Side-chain swaps in a minibinder against an acetyltransferase

Target acetyltransferase: MAGTEPGSETVLTTERLVVRQWTVADQERAFDIYSRWEVAQWLGRTPRALAHPEEARQYIEHCRERSTGPRYGVWAVERRDTGVVAGAVLLLPVPDGDGEVEIGWHLHPDSWGRGIATEAARAVLAKGFADGLTEIRAILAPDNTRSAAVCRRLGMTSTGLTDRWYGRELAEFRIGPAQGGQA

Starting minibinder: SSEEYERLKAIYREKKRRFNEIHRRLKAAGVPPKELRKIQHAFNRILEGLFPDVFAIEDFGSYLQ

Predicted structure:
């Protein structure tokens, strides 16, 4: 079932999840995720919940553009048992960096509290290290305690606050292959 | 509209490309990393002001949930 939509190629699978390309068929669910302030408040330099379904299509197209290479992307996280997209997971070069790579996740509130972000992110970390990455970072608002908890469950180490990224002072976590490979 | 968004996105991306070229030249000229970051931040604030809808979508995945 998962990965049968045109353009929805599977990136990896886990016990409960399919990590795959976003498609325009996901537009309604993507809007349902990103139109919610409890999700959008953590995203971007100036958080903004999506106001119109057309913006979800624009977001999906942007994700697809960033996911054409073999290593990096922003991907849909689909539950195997229901076929419902729980959210996104990403692995991308940090903007304005010198090759540093970040991991991230965004989940619909109906998918919180189930270990889904951790499960998806653990698999993406393993993929990144298998692809030759030597360090992966998570960069988040200092008060994003939910995401900080995911970082700790993944075995990532806090390296404190930094002003290096996004023109802001943000919390940074890091992990290397020895830690990520133990998932 | 979709056409207007795509037109603004094209302009936005061209301005980013040109800035990235300038940024590389400043770095090669020895501008300190802290000053380069200030310049980058100022540029991003200008883009956000001029292209708020494009910036919002293109910036959307910068922070974690």
């Amino acid at each position: 079932m998962a990965g049968t939509e045109p353009g929805s190629e599977t990136v990896l699978t886990t016990e409960r999840l399919v990590v795959r390309q976003w498609t325009v068929a996901d537009q309604e669910r993507a809007f349902d995720i990103y139109s919610r302030w409890e999700v959008a408040q953590w995203l971007g330099r100036t958080p903004r919940a999506l106001a119109h379904p057309e913006e979800a299509r624009q977001y999906i197209e942007h994700c697809r553009e960033r996911s054409t290479g073999p290593r990096y992307g922003v991907w849909a996280v689909e539950r195997r048992d229901t076929g419902v997209v729980a959210g996104a997971v990403l692995l991308l070069p940090v903007p304005d960096g010198d090759g540093e790579v970040e991991i991230g996740w965004h989940l619909h509130p109906d998918s919180w509290g189930r270990g889904i972000a951790t499960e998806a992110a653990r698999a993406v970390l393993a993929k990144g290290f298998a692809d030759g990455l030597t360090e992966i970072r998570a960069i988040l608002a200092p008060d994003n305690t939910r995401s900080a908890a995911v970082c700790r469950r993944l075995g990532m180490t806090s390296t404190g606050l930094t002003d290096r990224w996004y023109g802001r002072e943000l919390a940074e976590f890091r992990i290397g292959p020895a830690q990520g490979g133990q998932a | 509209s979709s056409e207007e968004y795509e037109r603004l996105k094209a302009i936005y991306r061209e301005k980013k490309r040109r800035f990235n070229e300038i940024h590389r030249r400043l770095k090669a000229a020895g501008v300190p990393p802290k000053e380069l970051r200030k310049i980058q931040h100022a540029f991003n604030r200008i883009l956000e002001g001029l292209f708020p809808d494009v910036f919002a979508i293109e910036d959307f995945g910068s922070y974690l949930q």

All complexes described here were modeled, and the binding outcomes drawn from them are predictions, not measurements.

The first variant changed Asp59 to Asn and Leu64 to Ala. Asp59, in helix 3, had formed a salt bridge with the target's Arg45, while Leu64, in the C-terminal tail, had rested against target residues including Trp105, Ile139 and Leu140. After these swaps, the binder was predicted to bind more loosely than the starting design, which remained the current lead. Asn59 made no lasting contact, and Ala64 packed only against Trp105, with a backbone hydrogen bond to Ile139. Lost charge pairing and reduced nonpolar burial could both have contributed.

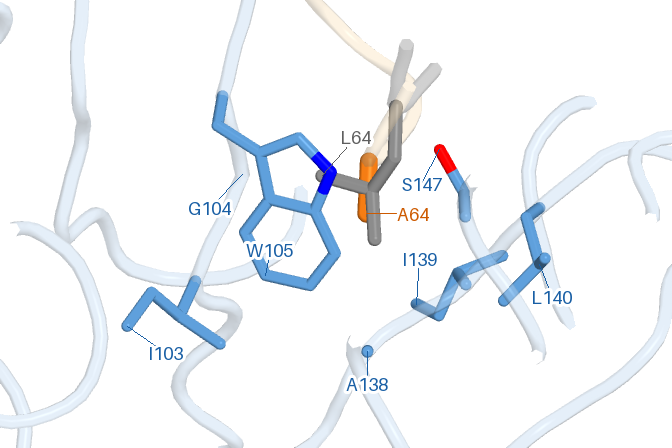
Leu64 to Ala near target Trp105, Ile139 and Leu140, with the old side chain gray, the new one orange and target residues blue. Dashes in these pictures mark polar contacts in a single prediction; the discussion ignores those that don't recur across predictions.

The next variant paired Glu58 to His with Leu64 to Glu. Glu58, in helix 3, had lain against the target's His62 and hydrogen-bonded to it through the backbone; Leu64 occupied the largely nonpolar patch just described. In silico, affinity declined sharply relative to the current lead. No reliable binding arrangement emerged, although burying a carboxylate in place of leucine would plausibly be costly.

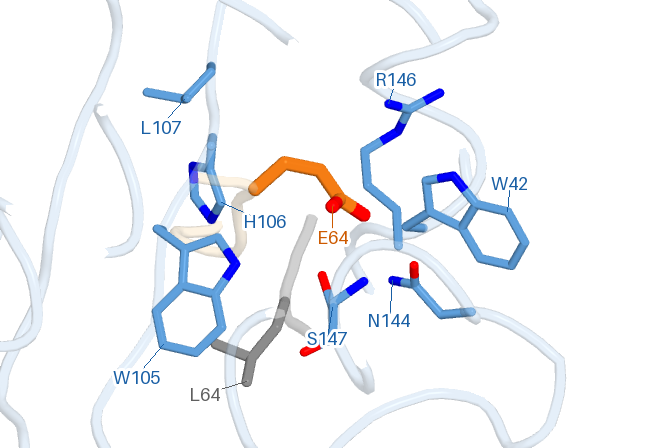
Leu64 to Glu, overlaid on the earlier pose, near target Trp42, Trp105 and His106.

Tyr5 to Thr was combined with Gln65 to Met. Tyr5, in helix 1, had leaned on the target's Gln58, and the terminal Gln65 on the target's Trp42, Trp105 and His106. Compared with the current lead, this binder showed a large predicted loss of affinity. It could not be placed with confidence, so contacts offered no explanation.

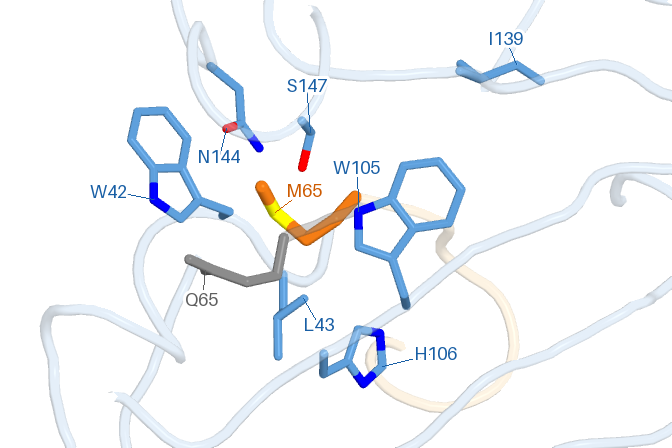
Gln65 to Met, overlaid on the earlier pose, near target Trp42, Trp105 and His106.

Within helix 3, Ile57 was changed to Val and Gly61 to Asn. Ile57 had packed against the target's Glu55, Gln58 and Tyr59, whereas Gly61 only grazed the target's Leu90 and His106. According to the structural model, these swaps decreased binding. Asn61 gained a hydrogen bond to the target's Arg66, but Val57 no longer reached Glu55, perhaps reflecting a poorer fit.

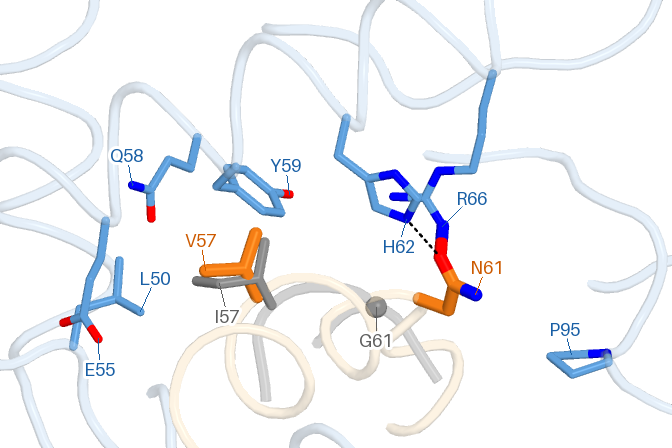
Ile57 to Val and Gly61 to Asn, with target Glu55, Gln58, Tyr59 and Arg66.

Another variant carried Arg37 to Glu and Gln65 to Leu. Arg37, in helix 2, had lain along the target's Arg164, and Gln65 beside the target's Trp42 and Trp105. Predicted affinity was compromised. Leu65 kept those neighbors and added backbone hydrogen bonds, but Glu37 sat near the target's Asp163. Charge repulsion, or loss of the terminal side-chain amide, may have outweighed the gains.

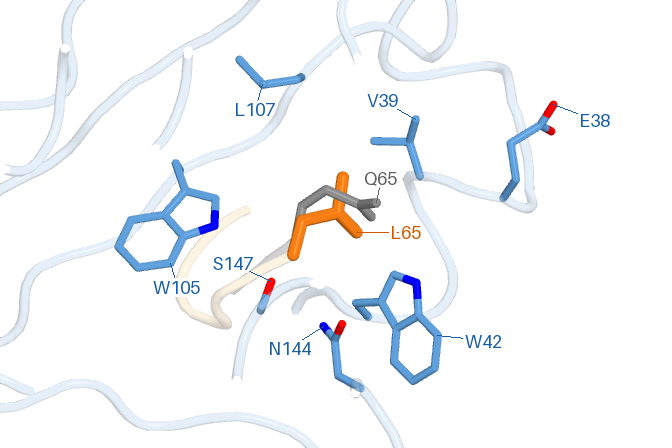
Gln65 to Leu among target Val39, Trp42, Trp105 and Ser147.

Asp53 to Gly was tested with Leu64 to Gln. Asp53, in helix 3, had sat near the like-charged Glu55 of the target, and Leu64 against the target's Ile139 and Leu140. The resulting binder was expected to bind more loosely. Gly53 made no persistent contact, and Gln64 hydrogen-bonded to the backbone of target Gly104 and Trp105 but left Ile139 and Leu140. Polar bonds were possibly a poor exchange for nonpolar packing, and glycine may have loosened the helix.

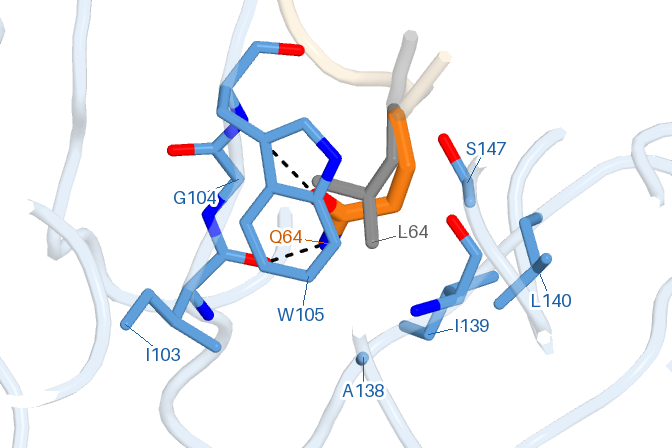
Leu64 to Gln beside target Gly104, Trp105, Ile139 and Leu140.

Glu58 to Arg and Asp59 to Ser together removed the acidic pair that had touched the target's His62 and Arg45, respectively. Computed affinity fell far below that of the current lead. The model settled on no dependable complex, but losing negative charge beside an arginine-bearing target loop was a plausible cause.

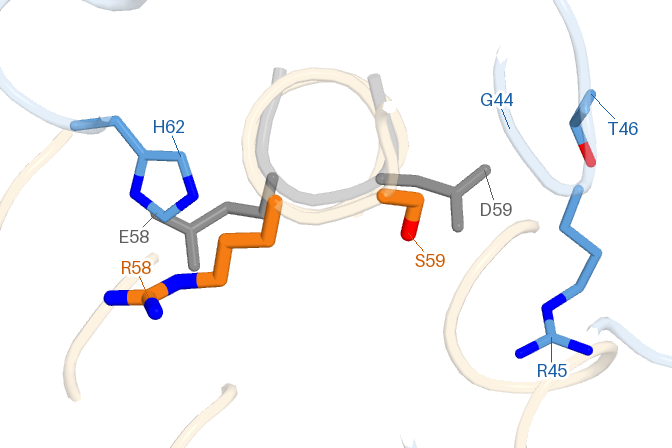
Glu58 to Arg and Asp59 to Ser, with target Arg45, Thr46 and His62.

Lys27 to Arg was paired with Glu58 to Pro. Lys27, in helix 1, had formed a salt bridge with the target's Asp98, and Glu58 had contacted the target's His62. Against the current lead, the variant showed a large loss of modeled affinity. Its position on the target was uncertain. Arginine preserved the charge, whereas proline lacks a backbone NH and might have distorted helix 3.

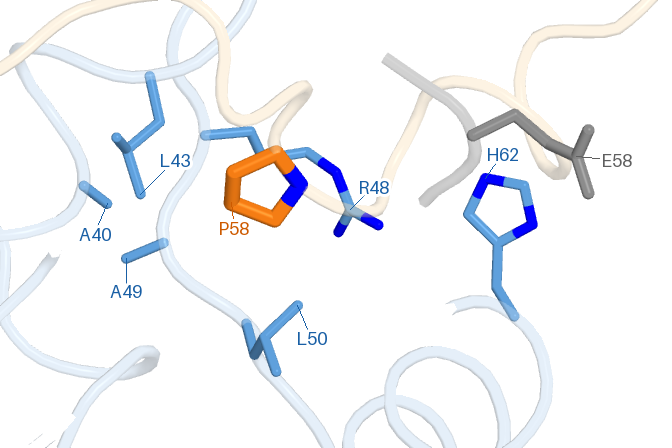
Glu58 to Pro, overlaid on the earlier pose, near target Leu43, Leu50 and His62.

Ile57 to Met and Glu58 to Asp altered neighbors that had covered the target's Glu55, Gln58, Tyr59 and His62. The structural model indicated decreased binding. Met57 extended to His62, and Asp58 left that residue for a salt bridge with the target's Arg66. These contacts did not explain the decline, though flexible methionine may have fitted less firmly than isoleucine.

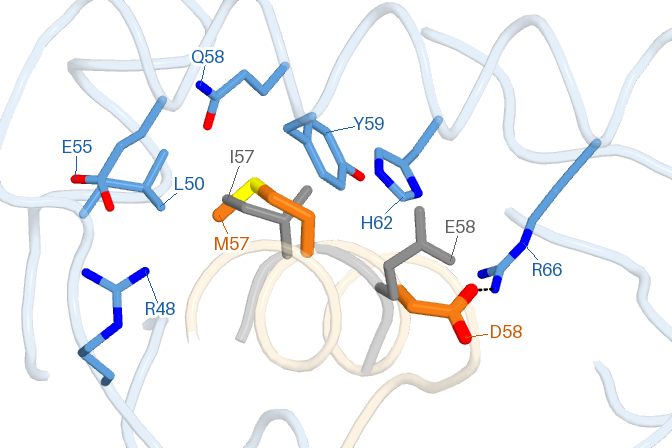
Ile57 to Met and Glu58 to Asp, with target Tyr59, His62 and Arg66.

The following variant changed His41 to Asn and Tyr63 to Ala. His41, in helix 2, had only brushed the target's Gly167, while Tyr63, in the tail, had packed against the target's Leu43, Gly44, Arg45 and Tyr166. Predicted affinity improved, and this became the current lead, with both swaps carried forward. Asn41 made a backbone hydrogen bond to Arg45, and Ala63 packed against and hydrogen-bonded to the target's Glu102. The binder's Leu64 shifted from target Gly104 and Trp105 toward Gly44 and Tyr166. Removing the ring may have let the tail settle better, although neither swap was tested alone.

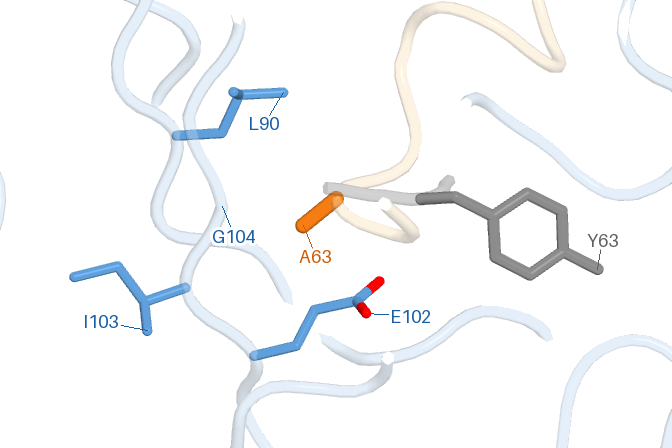
Tyr63 to Ala, with the old binder overlaid on the new pose, near target Leu90, Glu102 and Gly104.

On this background, Asn41 to Arg was combined with Ile57 to Met. Asn41 had bonded to the target's Arg45, and Ile57 had covered the target's Glu55, Gln58 and Tyr59. After the swaps, the binder was predicted to bind more loosely. Met57 again reached target His62, while Arg41 bonded instead to the backbone of target Asp163. The binder also lost contacts with the target's Arg48 and Arg164, suggesting that an added positive charge suited this arginine-rich region poorly.

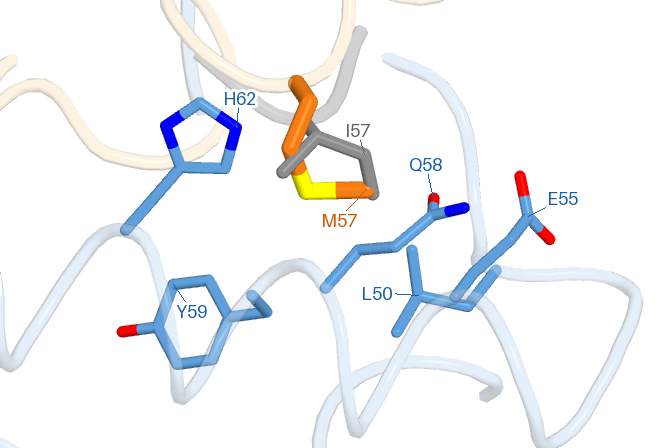
Ile57 to Met beside target Glu55, Gln58, Tyr59 and His62.

Ile57 to Arg was then tried with Gln65 to Val. Ile57 had the same partners, while Gln65 now made backbone hydrogen bonds with the target's Ile139, Ala141 and Asn144. In silico, affinity declined steeply. Arg57 hydrogen-bonded to target Gln58 but lost Glu55 and Tyr59, and Val65 lost the bond to Ala141. Both a charged chain at a packing site and a nonpolar terminal residue were probably unfavorable.

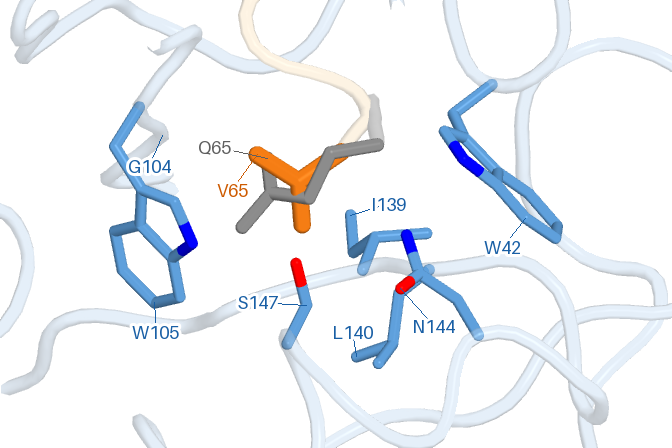
Gln65 to Val among target Trp105, Ile139, Leu140 and Asn144.

Asn41 to Phe and Glu58 to Gly replaced residues that had touched the target's Arg45 and His62, respectively. Compared with the current lead, the variant showed a large predicted loss of affinity. No trustworthy complex was obtained, leaving the cause open, although a bulky ring could have crowded the interface and glycine could have destabilized helix 3.

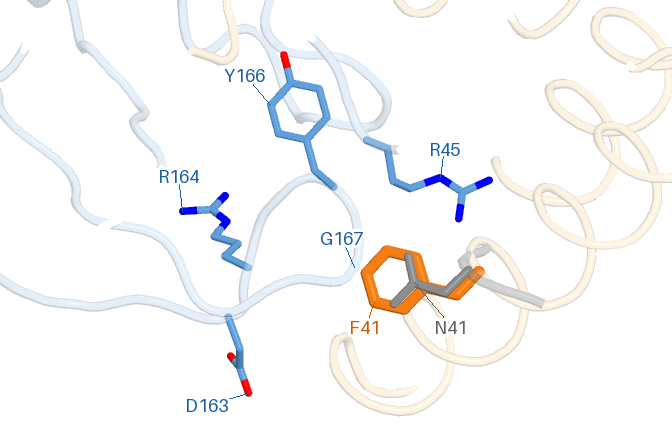
Asn41 to Phe near target Arg45, Arg164 and Tyr166.

Lys38 to Ala accompanied Leu64 to Ile. Lys38, in helix 2, had no stable target partner, whereas Leu64 lay among the target's Gly44, Ile139, Leu140, Tyr166 and Leu170. According to the model, binding was essentially unaffected, and the current lead was kept. Ala38 stayed clear of the target, and Ile64 moved to the target's Trp42, Leu43 and His106, bonding to Trp105 through the backbone. The tail apparently had more than one way to bury a sizeable nonpolar group.

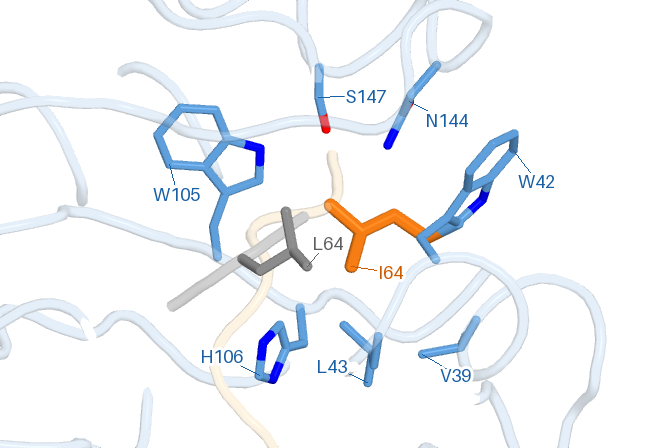
Leu64 to Ile, with the old binder overlaid on the new pose, near target Trp42, Leu43 and His106.

Gln40 to Arg was combined with Phe60 to Tyr. Gln40, in helix 2, had touched the target's Asp96, and Phe60, in helix 3, had nestled among the target's Ala40, Leu43, Leu50 and Tyr59. Predicted affinity was about the same, and neither swap was retained. Arg40 formed a salt bridge with Asp96, and Tyr60 hydrogen-bonded to the backbone of target Arg48. Losing the Leu43 contact and the bond from binder Asn44 to Asp96 may have canceled these gains.

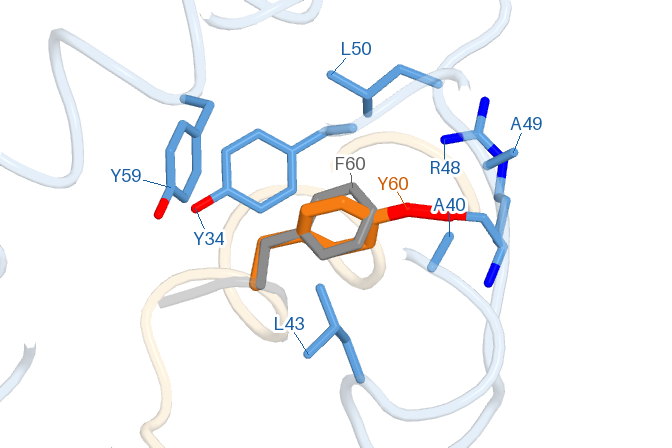
Phe60 to Tyr among target Tyr34, Arg48, Leu50 and Tyr59.

Asn44 to His was paired with Phe60 to Leu. Asn44, in helix 2, had lain against the target's Arg45 and hydrogen-bonded to the target's Asp96, while Phe60 filled the same nonpolar pocket. With these swaps, the binder was expected to bind more tightly, and it became the current lead. His44 kept both interactions and added packing against Asp96. Leu60 sat among target Tyr34, Leu43, Leu50 and Tyr59, and binder Leu64 gained a backbone bond with target Gly44. Either the broader imidazole or a better-fitting leucine could have been responsible.

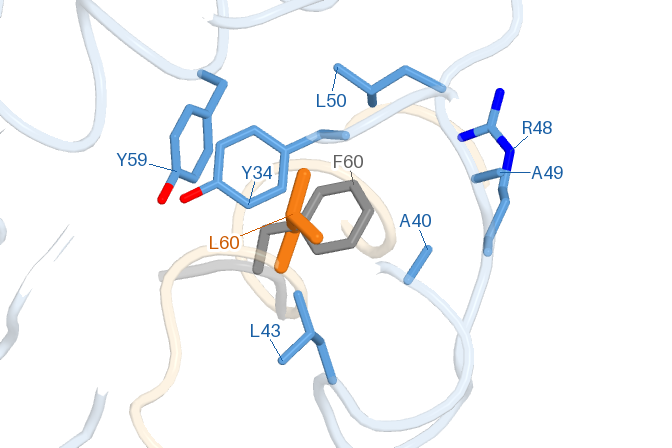
Phe60 to Leu among target Tyr34, Leu43, Leu50 and Tyr59.

Glu6 to Lys was tested with Phe55 to Tyr. Glu6, in helix 1, had sat near the target's like-charged Glu61, and Phe55, in helix 3, against the target's Arg45. Computed affinity was on par with the current lead, which stood. Lys6 found no steady partner, and Tyr55 only skimmed target Arg45 and Thr46. Any relief of repulsion was perhaps offset by looser packing and the lost hydrogen bond from binder His44 to target Asp96.

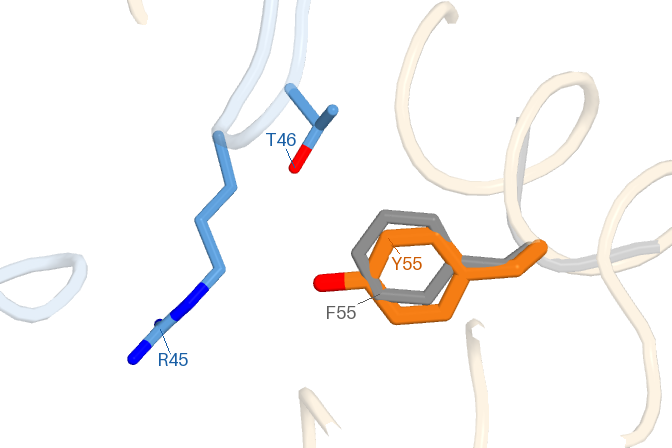
Phe55 to Tyr beside target Arg45 and Thr46.

In the tail, Leu64 was changed to Met and Gln65 to Asn. Leu64 had packed among target residues including Ile139, Tyr166 and Leu170, and Gln65 had hydrogen-bonded to the target's Trp105, Ile139, Ala141 and Asn144. Compared with the current lead, the variant showed little change in predicted affinity and was not adopted. Met64 retained Tyr166 and Leu170, and Asn65 retained the bonds to Trp105, Ile139 and Ala141. Keeping a nonpolar residue followed by an amide seemed sufficient.

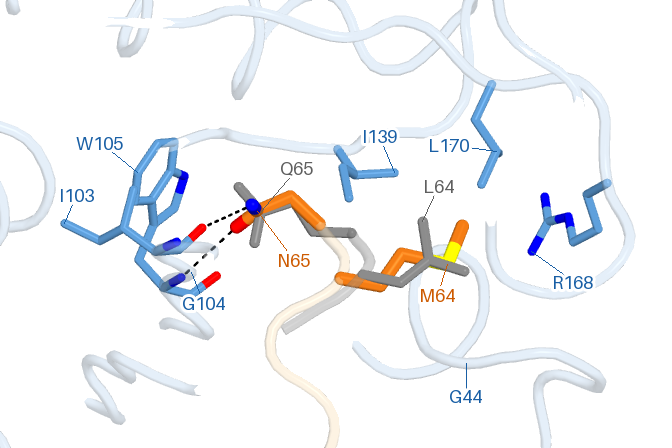
Leu64 to Met and Gln65 to Asn, with target Trp105, Ile139, Arg168 and Leu170.

The best design overall carried His41 to Asn, Asn44 to His, Phe60 to Leu and Tyr63 to Ala. It was predicted to bind far better than the starting design, with a confidently modeled interface.

Final minibinder: SSEEYERLKAIYREKKRRFNEIHRRLKAAGVPPKELRKIQNAFHRILEGLFPDVFAIEDLGSALQ

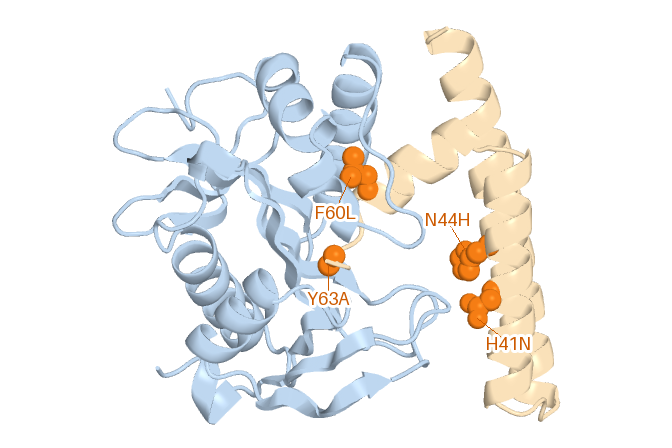
The final complex, with the target pale blue, the binder pale orange and side chains differing from the start as orange spheres.

The predictions favored an interface carried by the binder's helix 3 and tail, supported by helix 2, although paired swaps made every single-position preference an inference. Binder position 57 favored isoleucine against target Gln58 and Tyr59, followed by Glu58 beside target His62 and Asp59 beside target Arg45. Position 60 suited a hydrophobic residue, with leucine in the best design. The tail favored a small residue at 63, a sizeable nonpolar one at 64 and an amide at 65. In helix 2, Asn41 and His44 supplied polar contacts with target Arg45 and Asp96.

The modeled outcomes argued against replacing binder residues 57 to 59, shrinking position 64 or making it polar, placing a nonpolar residue at 65, and putting large side chains at 41. Additional salt bridges and hydrogen bonds did not by themselves ensure higher predicted affinity.